User: What surface of this GNAT family acetyltransferase does the 63-residue minibinder cover?

Target: MHLQPIQSGHLRECSNLFVSVFSNPPWNETWKQEVALRRLKDCYNTPGSYGIVAIAENKIFGFAIGYAEAWHTDKHFYLKEMCVQSTNQRSGIGTQIMDVLHQDLASKGISMIYLLTMRDSPAAAFYEKCGFSNHPKITMMLKTA

Starting binder: MYEEKLSELLKDPNYTFEQVVDLFEKWGEEVRENGLYEDYITISPSGNVSFFLRKYLEDKARQ

A model of the two together, with the target as the first chain:
């Protein structure tokens, strides 16, 4: 398993992985490939974007992508998308991606990584294991258009 | 498995958003208790947010 920075040439395969993951239970969603690809391209083309892909046998088995935003004394990174495919139940692909991402972002002057997910979910459990915690005051607000 | 329970719940035309949330929370509890991190379960931040927002809006549309 080789972990390396995302490049534009990886994005189609990353979008294929995303569609594959979300087509399975419990999601059972039908994504058009071009829509998934557009989402990843838009993120990649955002100033300050960065990401990691995990590759083995010329296939992408996982990726994480987001973008950095300048702050008054440092930079904060918004982790926008992350997908992993289960492998032989022992690979730890998601953990490896997060470890490399964290190390790389720290070297780039990033002091904070944040994301949005559902409290107390399986995804939350994964990120808690990676060292994330809930912010005590920040919340998401919604308004229908 | 919770994936199958959620798939069955979402086939019910009268599912509620609270039922969806409850199953995901119980699933998260099992993951923490048994160390079942990093399987086929997507850990996508934006995908999870989009899914939950859509289920919330679908529930509201039925009220």
């Amino acid at each position: 398993m080789h972990l390396q920075p995302i490049q534009s040439g990886h994005l189609r395969e990353c979008s294929n992985l995303f569609v594959s993951v979300f087509s399975n239970p419990p999601w059972n969603e039908t994504w058009k490939q071009e829509v998934a690809l557009r989402r990843l391209k838009d993120c990649y083309n955002t100033p300050g974007s960065y990401g990691i892909v995990a590759i083995a046998e010329n296939k992408i088995f996982g990726f994480a992508i987001g973008y950095a935003e300048a702050w008054h004394t440092d930079k904060h990174f918004y982790l926008k998308e992350m997908c992993v495919q289960s492998t032989n139940q022992r690979s730890g692909i998601g953990t490896q991606i997060m470890d490399v991402l964290h190390q790389d972002l720290a070297s780039k002057g990033i002091s904070m990584i944040y994301l949005l997910t559902m409290r107390d979910s399986p995804a939350a459990a994964f990120y808690e294991k990676c060292g994330f915690s809930n912010h005590p005051k920040i919340t998401m607000m919604l308004k229908t258009a | 498995m919770y994936e199958e329970k959620l798939s069955e719940l979402l086939k019910d035309p009268n599912y509620t958003f609270e039922q969806v949330v409850d199953l995901f929370e119980k699933w998260g509890e099992e993951v923490r208790e048994n160390g079942l991190y990093e399987d086929y379960i997507t850990i996508s931040p934006s995908g999870n947010v989009s899914f939950f927002l859509r289920k919330y809006l679908e529930d509201k549309a039925r009220q």

Model: It covers the strands around Lys80 and Glu81, the loops at Pro25–Glu29 and Leu115–Ser121, and the helix at Pro122–Lys129. Binder helix 1 meets the first loop, helix 2 meets the second loop and the helix, and the following loop and helix 3 reach the strands. Every structure and binding outcome here is computed, not measured.

User: Take each replacement as the binder's and its contact partners as the target's. With the starting design as the reference, what does the mutant R32V, E38Y, D39N do?

Model: Arg32 in helix 2 forms a salt bridge with Glu128 and hydrogen-bonds to the Asp120 backbone. In the binder loop, Glu38 hydrogen-bonds to Thr95, while Asp39 grazes Val84 and Ser86. Predicted binding is much weaker, with no reliable pose. Lost polar contacts may be responsible.

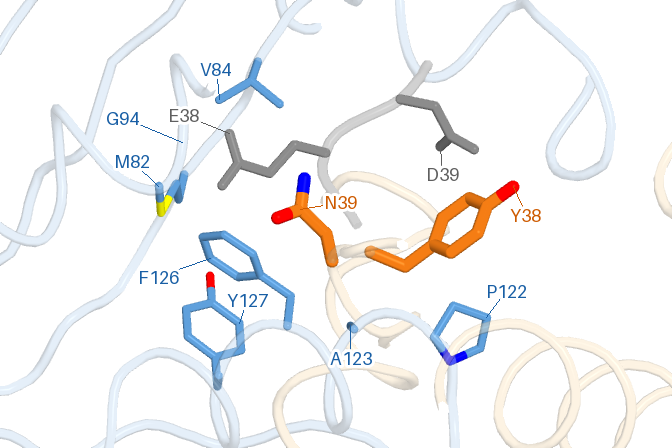
D39N and E38Y overlaid on the reference pose near target Val84 and Gly94, with old side chains gray, new ones orange and target residues blue. In every panel, a dashed line is a polar contact in that particular model; some don't hold up in repeat predictions, and the text doesn't count them.

User: What about E38Q, R54Y and L57S?

Model: Glu38 lies against Gly92 as well as bonding to Thr95. In helix 3, Arg54 pairs with Glu29 and Leu57 skims Thr144. This mutant is predicted to weaken binding greatly, and its placement is uncertain. Removing either charge could matter.

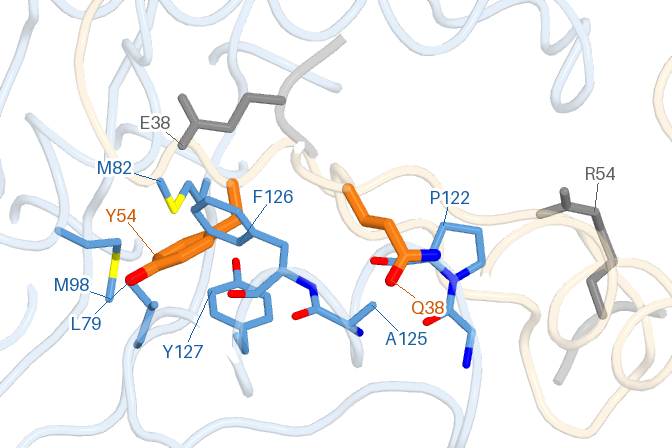
E38Q and R54Y overlaid on the reference pose, with target Met82, Pro122 and Phe126.

User: And L10I, W27Y, R32H and E38M?

Model: Binder Leu10 brushes Pro26, binder Trp27 rests on Pro26 and Pro122, and Arg32 and Glu38 hold Glu128 and Thr95. Predicted binding is far weaker. No dependable pose emerges to separate lost polar bonds from reduced proline packing.

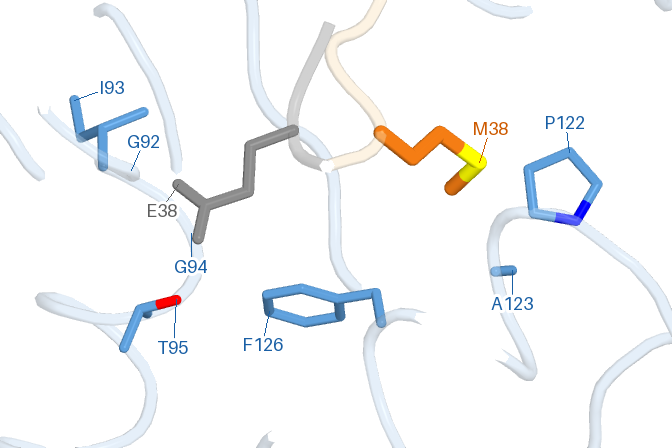
E38M beside target Gly92 and Thr95.

User: How do E25H, Y37F, E38L and T42F fare?

Model: Glu25 sits near the like-charged Asp120, Tyr37 contacts Ala125, Phe126 and Lys129, and Glu38 bonds to Thr95. Thr42 nestles against target Val21, Phe22 and Trp27. Predicted binding is much weaker, without a settled pose. Phenylalanine may be too bulky for the threonine's space.

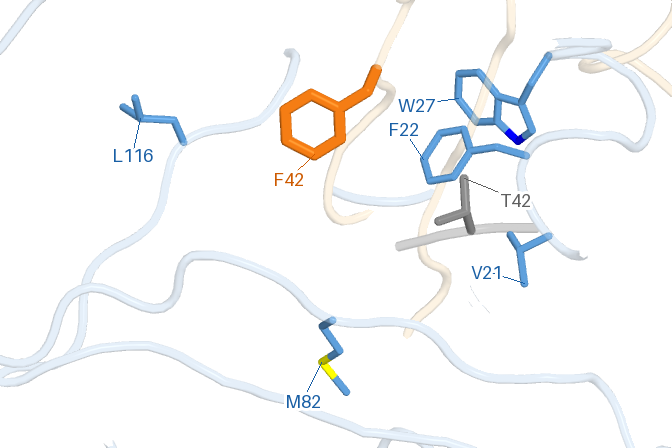
T42F overlaid on the reference pose near target Val21, Phe22 and Trp27.

User: What of E25L, E38T, Y40H and R54K?

Model: The old residues contact Asp120, Thr95, Ser86 and Glu29, respectively. The set is predicted to weaken binding sharply. The pose is unreliable, but loss of the acid at binder position 38 is a recurring suspect.

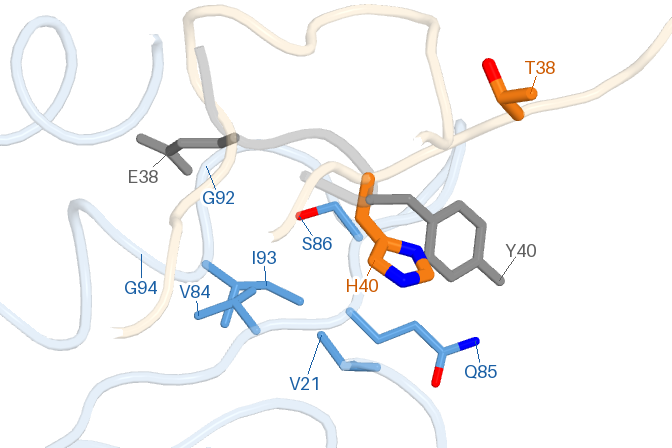
Y40H and E38T near target Ser86 and Gly92.

User: What happens with F24L, I43F and P45H?

Model: Phe24 touches target Trp27 and Met118, while Ile43 and Pro45, where the loop enters helix 3, lie against Met82 and Tyr127. Predicted binding is about the same. Leu24 contacts Met118 and Pro122, Phe43 makes only glancing contacts, and His45 meets Phe18 and Phe22 and hydrogen-bonds to Glu81. Gains may offset losses, and the reference stays.

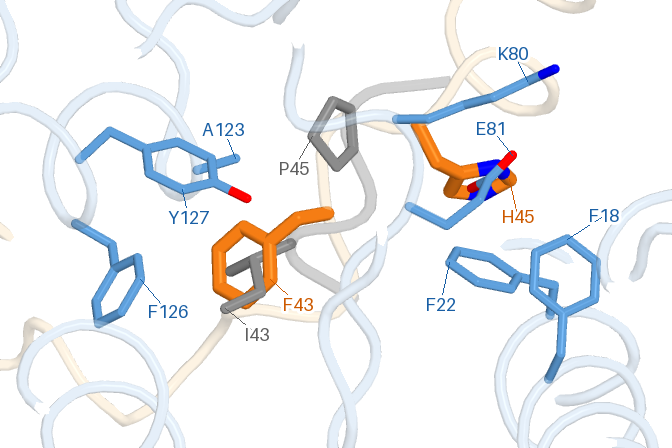
P45H and I43F among target Phe18, Phe22, Glu81 and Tyr127.

User: And S7F, E25N and G28V?

Model: Ser7 in helix 1 hydrogen-bonds to Asn28. In helix 2, Glu25 touches Asp120, and Gly28 lightly contacts Asp120–Pro122 and Ala125. Predicted binding is far weaker, with no trustworthy pose. A side chain at binder position 28 may push helix 2 off the target.

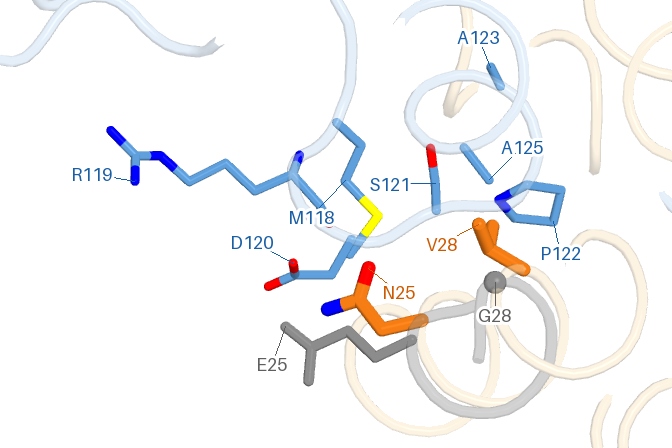
G28V and E25N overlaid on the reference pose near target Asp120 and Pro122.

User: What do G28N, V31Y and S46E do?

Model: Gly28 and Val31 face Pro122 and Ala125, while Ser46 in helix 3 hydrogen-bonds to Arg39, Glu81 and the Lys80 backbone. Predicted binding is weaker and the pose uncertain. Crowding along helix 2 is again plausible.

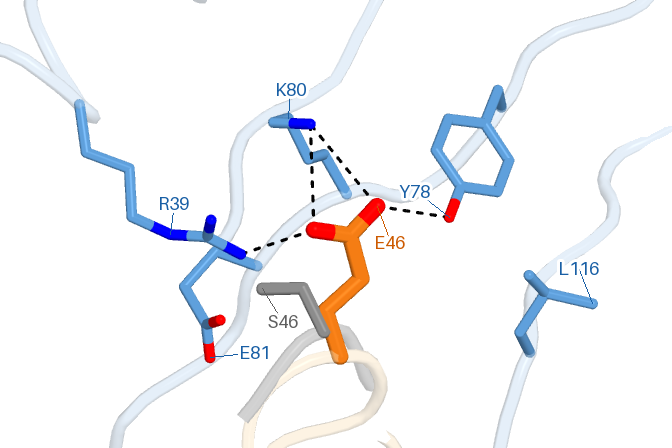
S46E near target Arg39, Lys80 and Glu81.

User: How about S7Y, G28I, D39N and S44Y?

Model: Ser7 bonds to Asn28, Gly28 grazes Pro122, and Asp39 brushes Ser86. Ser44 in the loop touches Phe22 and bonds to Glu81 and the Met82 backbone. These replacements are predicted to weaken binding greatly, leaving no clear pose. Three small residues become large and may no longer fit.

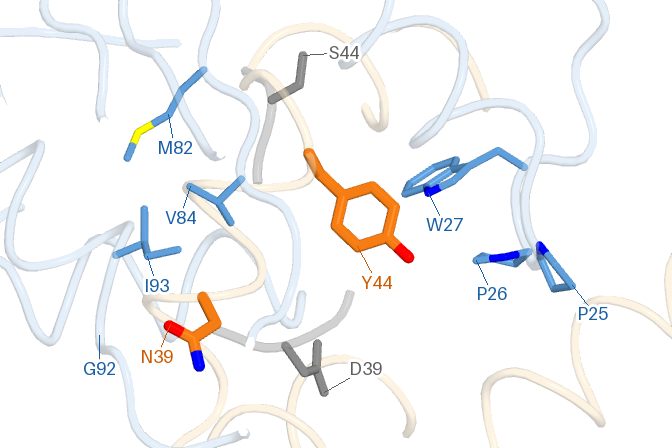
S44Y and D39N overlaid on the reference pose, with target Met82 and Val84.

User: What about E3A, S46E and N48D?

Model: Glu3 rests on Pro25 and Pro26, Ser46 bonds to Arg39 and Glu81, and Asn48 skims target Trp27, Thr117 and Ala123. Predicted binding is essentially unchanged, so the reference stays. Glu46 forms salt bridges with Arg39 and Lys80, and Asp48 hydrogen-bonds to Thr117. The contacts don't explain the lack of gain.

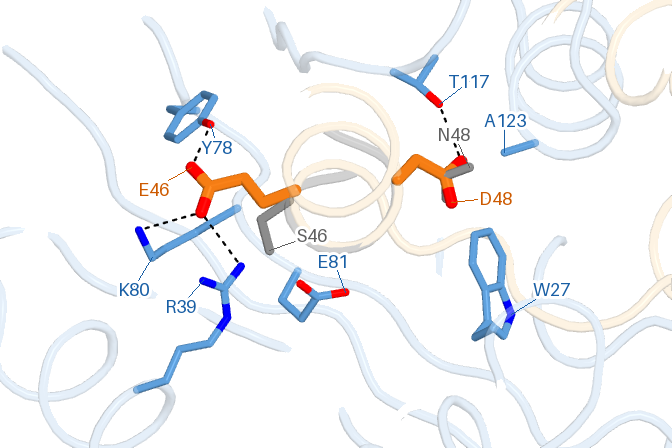
S46E and N48D with target Arg39, Lys80 and Thr117.

User: And F24Y, E38D, S46E and N48E?

Model: Phe24 contacts target Trp27 and Met118, Glu38 bonds to Thr95, Ser46 bonds to Arg39 and Glu81, and Asn48 grazes Thr117. Predicted binding is stronger, and this mutant becomes the reference. Tyr24 adds Ser121 and Pro122, while Asp38 keeps both the charge and the Thr95 bond. Glu46 pairs with the positive Arg39 and Lys80 and bonds to Tyr78, and Glu48 bonds to Thr117 and the Met118 backbone. Since S46E also appears in mutants without a gain, its salt bridges probably aren't the whole explanation.

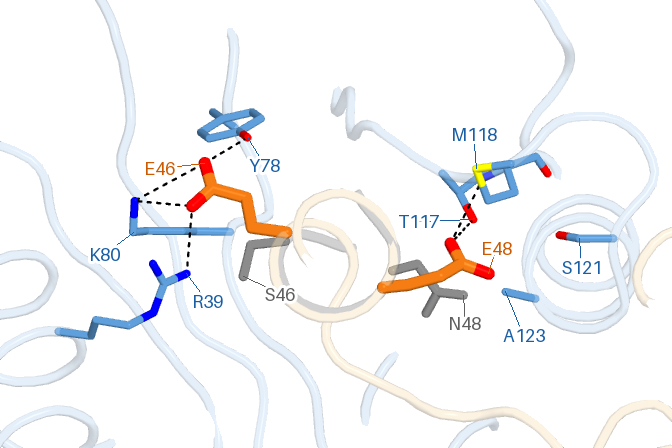
S46E and N48E with target Arg39, Lys80, Thr117 and Met118.

User: From there, what do R32L, D38F and S44Y do?

Model: Arg32 holds Glu128 and the backbones of Asp120 and Ser121, Asp38 bonds to Thr95, and Ser44 to Glu81. Predicted binding is much weaker, with no reliable placement. Hydrophobic or bulky side chains probably cannot reproduce these bonds.

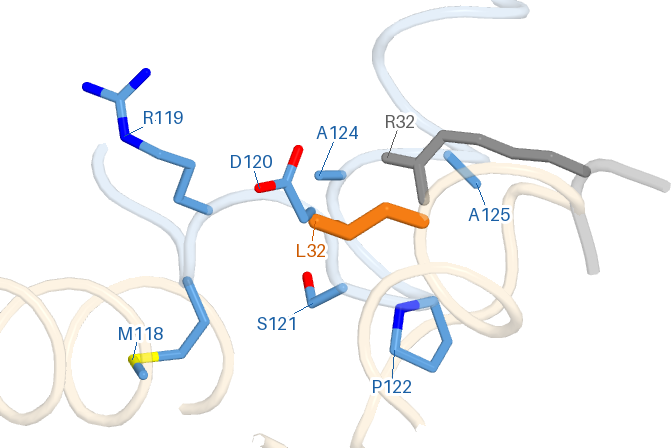
R32L overlaid on the reference pose near target Asp120, Ser121 and Ala125.

User: What of S7L, R32Q and D38Y?

Model: The old side chains bond to Asn28, Glu128 and Thr95, respectively. The mutant is predicted to weaken binding severely, and its pose is unresolved. Glutamine is polar but cannot form arginine's salt bridge, which may contribute.

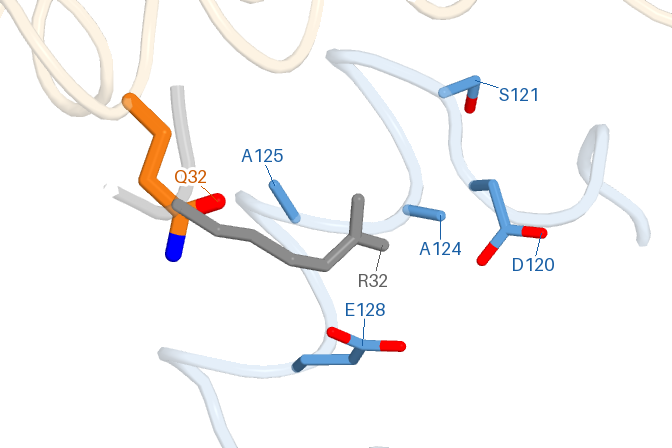
R32Q near target Asp120 and Glu128.

User: How do E3A, S7N and I41T fare?

Model: Glu3 touches Pro26, Ser7 bonds to Asn28, and Ile41 in the loop rests on Pro122. Together the replacements are predicted to strengthen binding, giving a new reference. Ala3 only brushes Pro26, Asn7 keeps the Asn28 bond and adds Pro26, and Thr41 contacts Ser86. The loop may settle better, though no replacement is isolated.

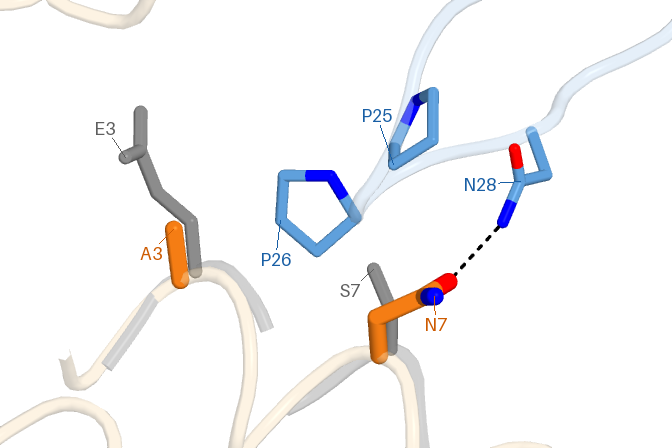
S7N and E3A beside target Pro25, Pro26 and Asn28.

User: What about Y24F, S44G, E46S and G47H?

Model: Tyr24 spans target Trp27, Met118, Ser121 and Pro122. Ser44 and the Gly47 backbone bond to Glu81, and Glu46 pairs with Arg39 and Lys80. Predicted binding is far weaker. His47 gains aromatic neighbors and a bond to Glu29, but Phe24 loses Ser121 and Pro122, Gly44 loses Glu81, and Ser46 lacks the salt bridges. Those losses probably dominate.

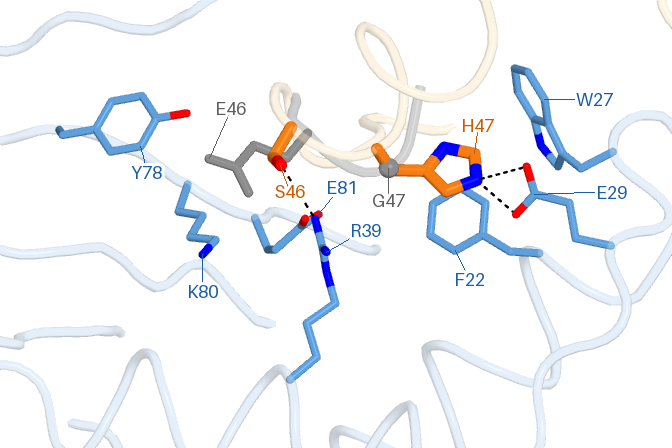
E46S and G47H with target Trp27, Glu29, Arg39 and Lys80.

User: And N7S, V21M and A61K?

Model: Asn7 contacts Pro26 and Asn28, binder Val21 in helix 2 scarcely reaches Met118, and Ala61 has no consistent partner. Predicted binding is much stronger, making this the reference. Ser7 retains the Asn28 bond, Met21 lies against Met118, and Lys61 still lacks a steady contact. Elsewhere, binder Trp27 regains Pro26 and Tyr40 bonds to the Ile93 backbone, while Glu48 loses Thr117 and Met118. Methionine's longer nonpolar reach may help, but the credit belongs to the set.

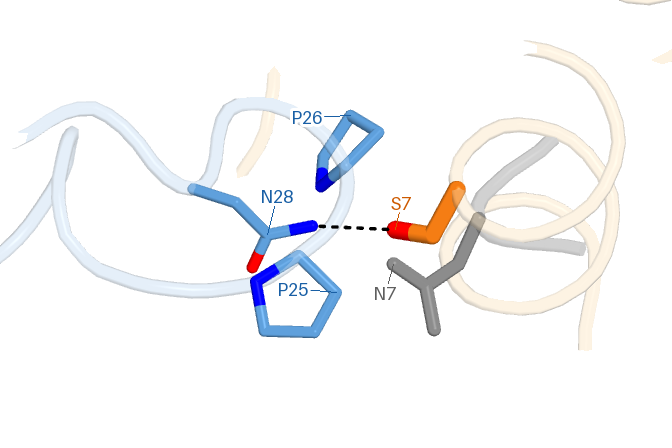
N7S beside target Pro26 and Asn28.

User: What happens with S7T, E25S and L53M?

Model: Ser7 bonds to Asn28, Glu25 touches Asp120, and Leu53 in helix 3 rests on Leu142. This mutant is predicted to weaken binding greatly. Thr7 keeps its bond, Ser25 only grazes Arg119 and Asp120, and Met53 adds Met140. These local changes explain little, though Tyr40's lost bonds to the Ile93 and Gly94 backbones may matter.

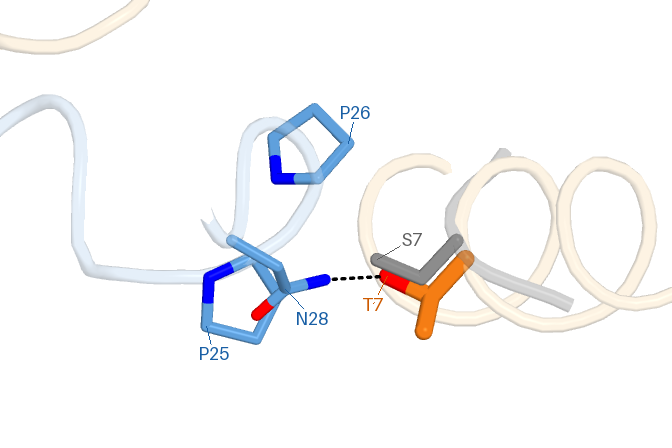
S7T beside target Pro26 and Asn28.

User: Which design is best overall, and what does this target want?

Model: The best carries E3A, V21M, F24Y, E38D, I41T, S46E, N48E and A61K. Its interface is confidently modelled, and predicted binding is much stronger than at the start.

Final binder: MYAEKLSELLKDPNYTFEQVMDLYEKWGEEVRENGLYDDYTTISPEGEVSFFLRKYLEDKKRQ

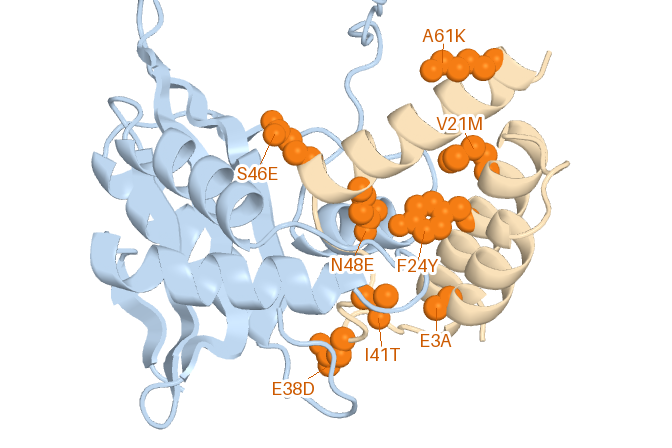
The final complex, with the target pale blue, the binder pale orange and side chains that differ from the start as orange spheres.

The predictions favor a close fit through binder positions 40–47: Tyr40 bonding to the target backbone, nonpolar Ile43 and Pro45 against Met82, small Ser44 and Gly47 at Glu81, and acidic Glu46 by Arg39 and Lys80. On helix 2, they favor Met21 and aromatic Tyr24 and Trp27 over the target's Met118 and Pro122 patch, with Arg32 reaching Glu128. Small, polar Ser7 bonds to Asn28, and Arg54 pairs with Glu29.

They also favor an acid at binder position 38, although its Thr95 bond is absent from the final model, and keeping Glu25 despite the nearby Asp120. They disfavor bulky residues at binder positions 7, 28, 42 and 44, and losing Arg32. Every mutant combines replacements, so each single-position preference remains an inference.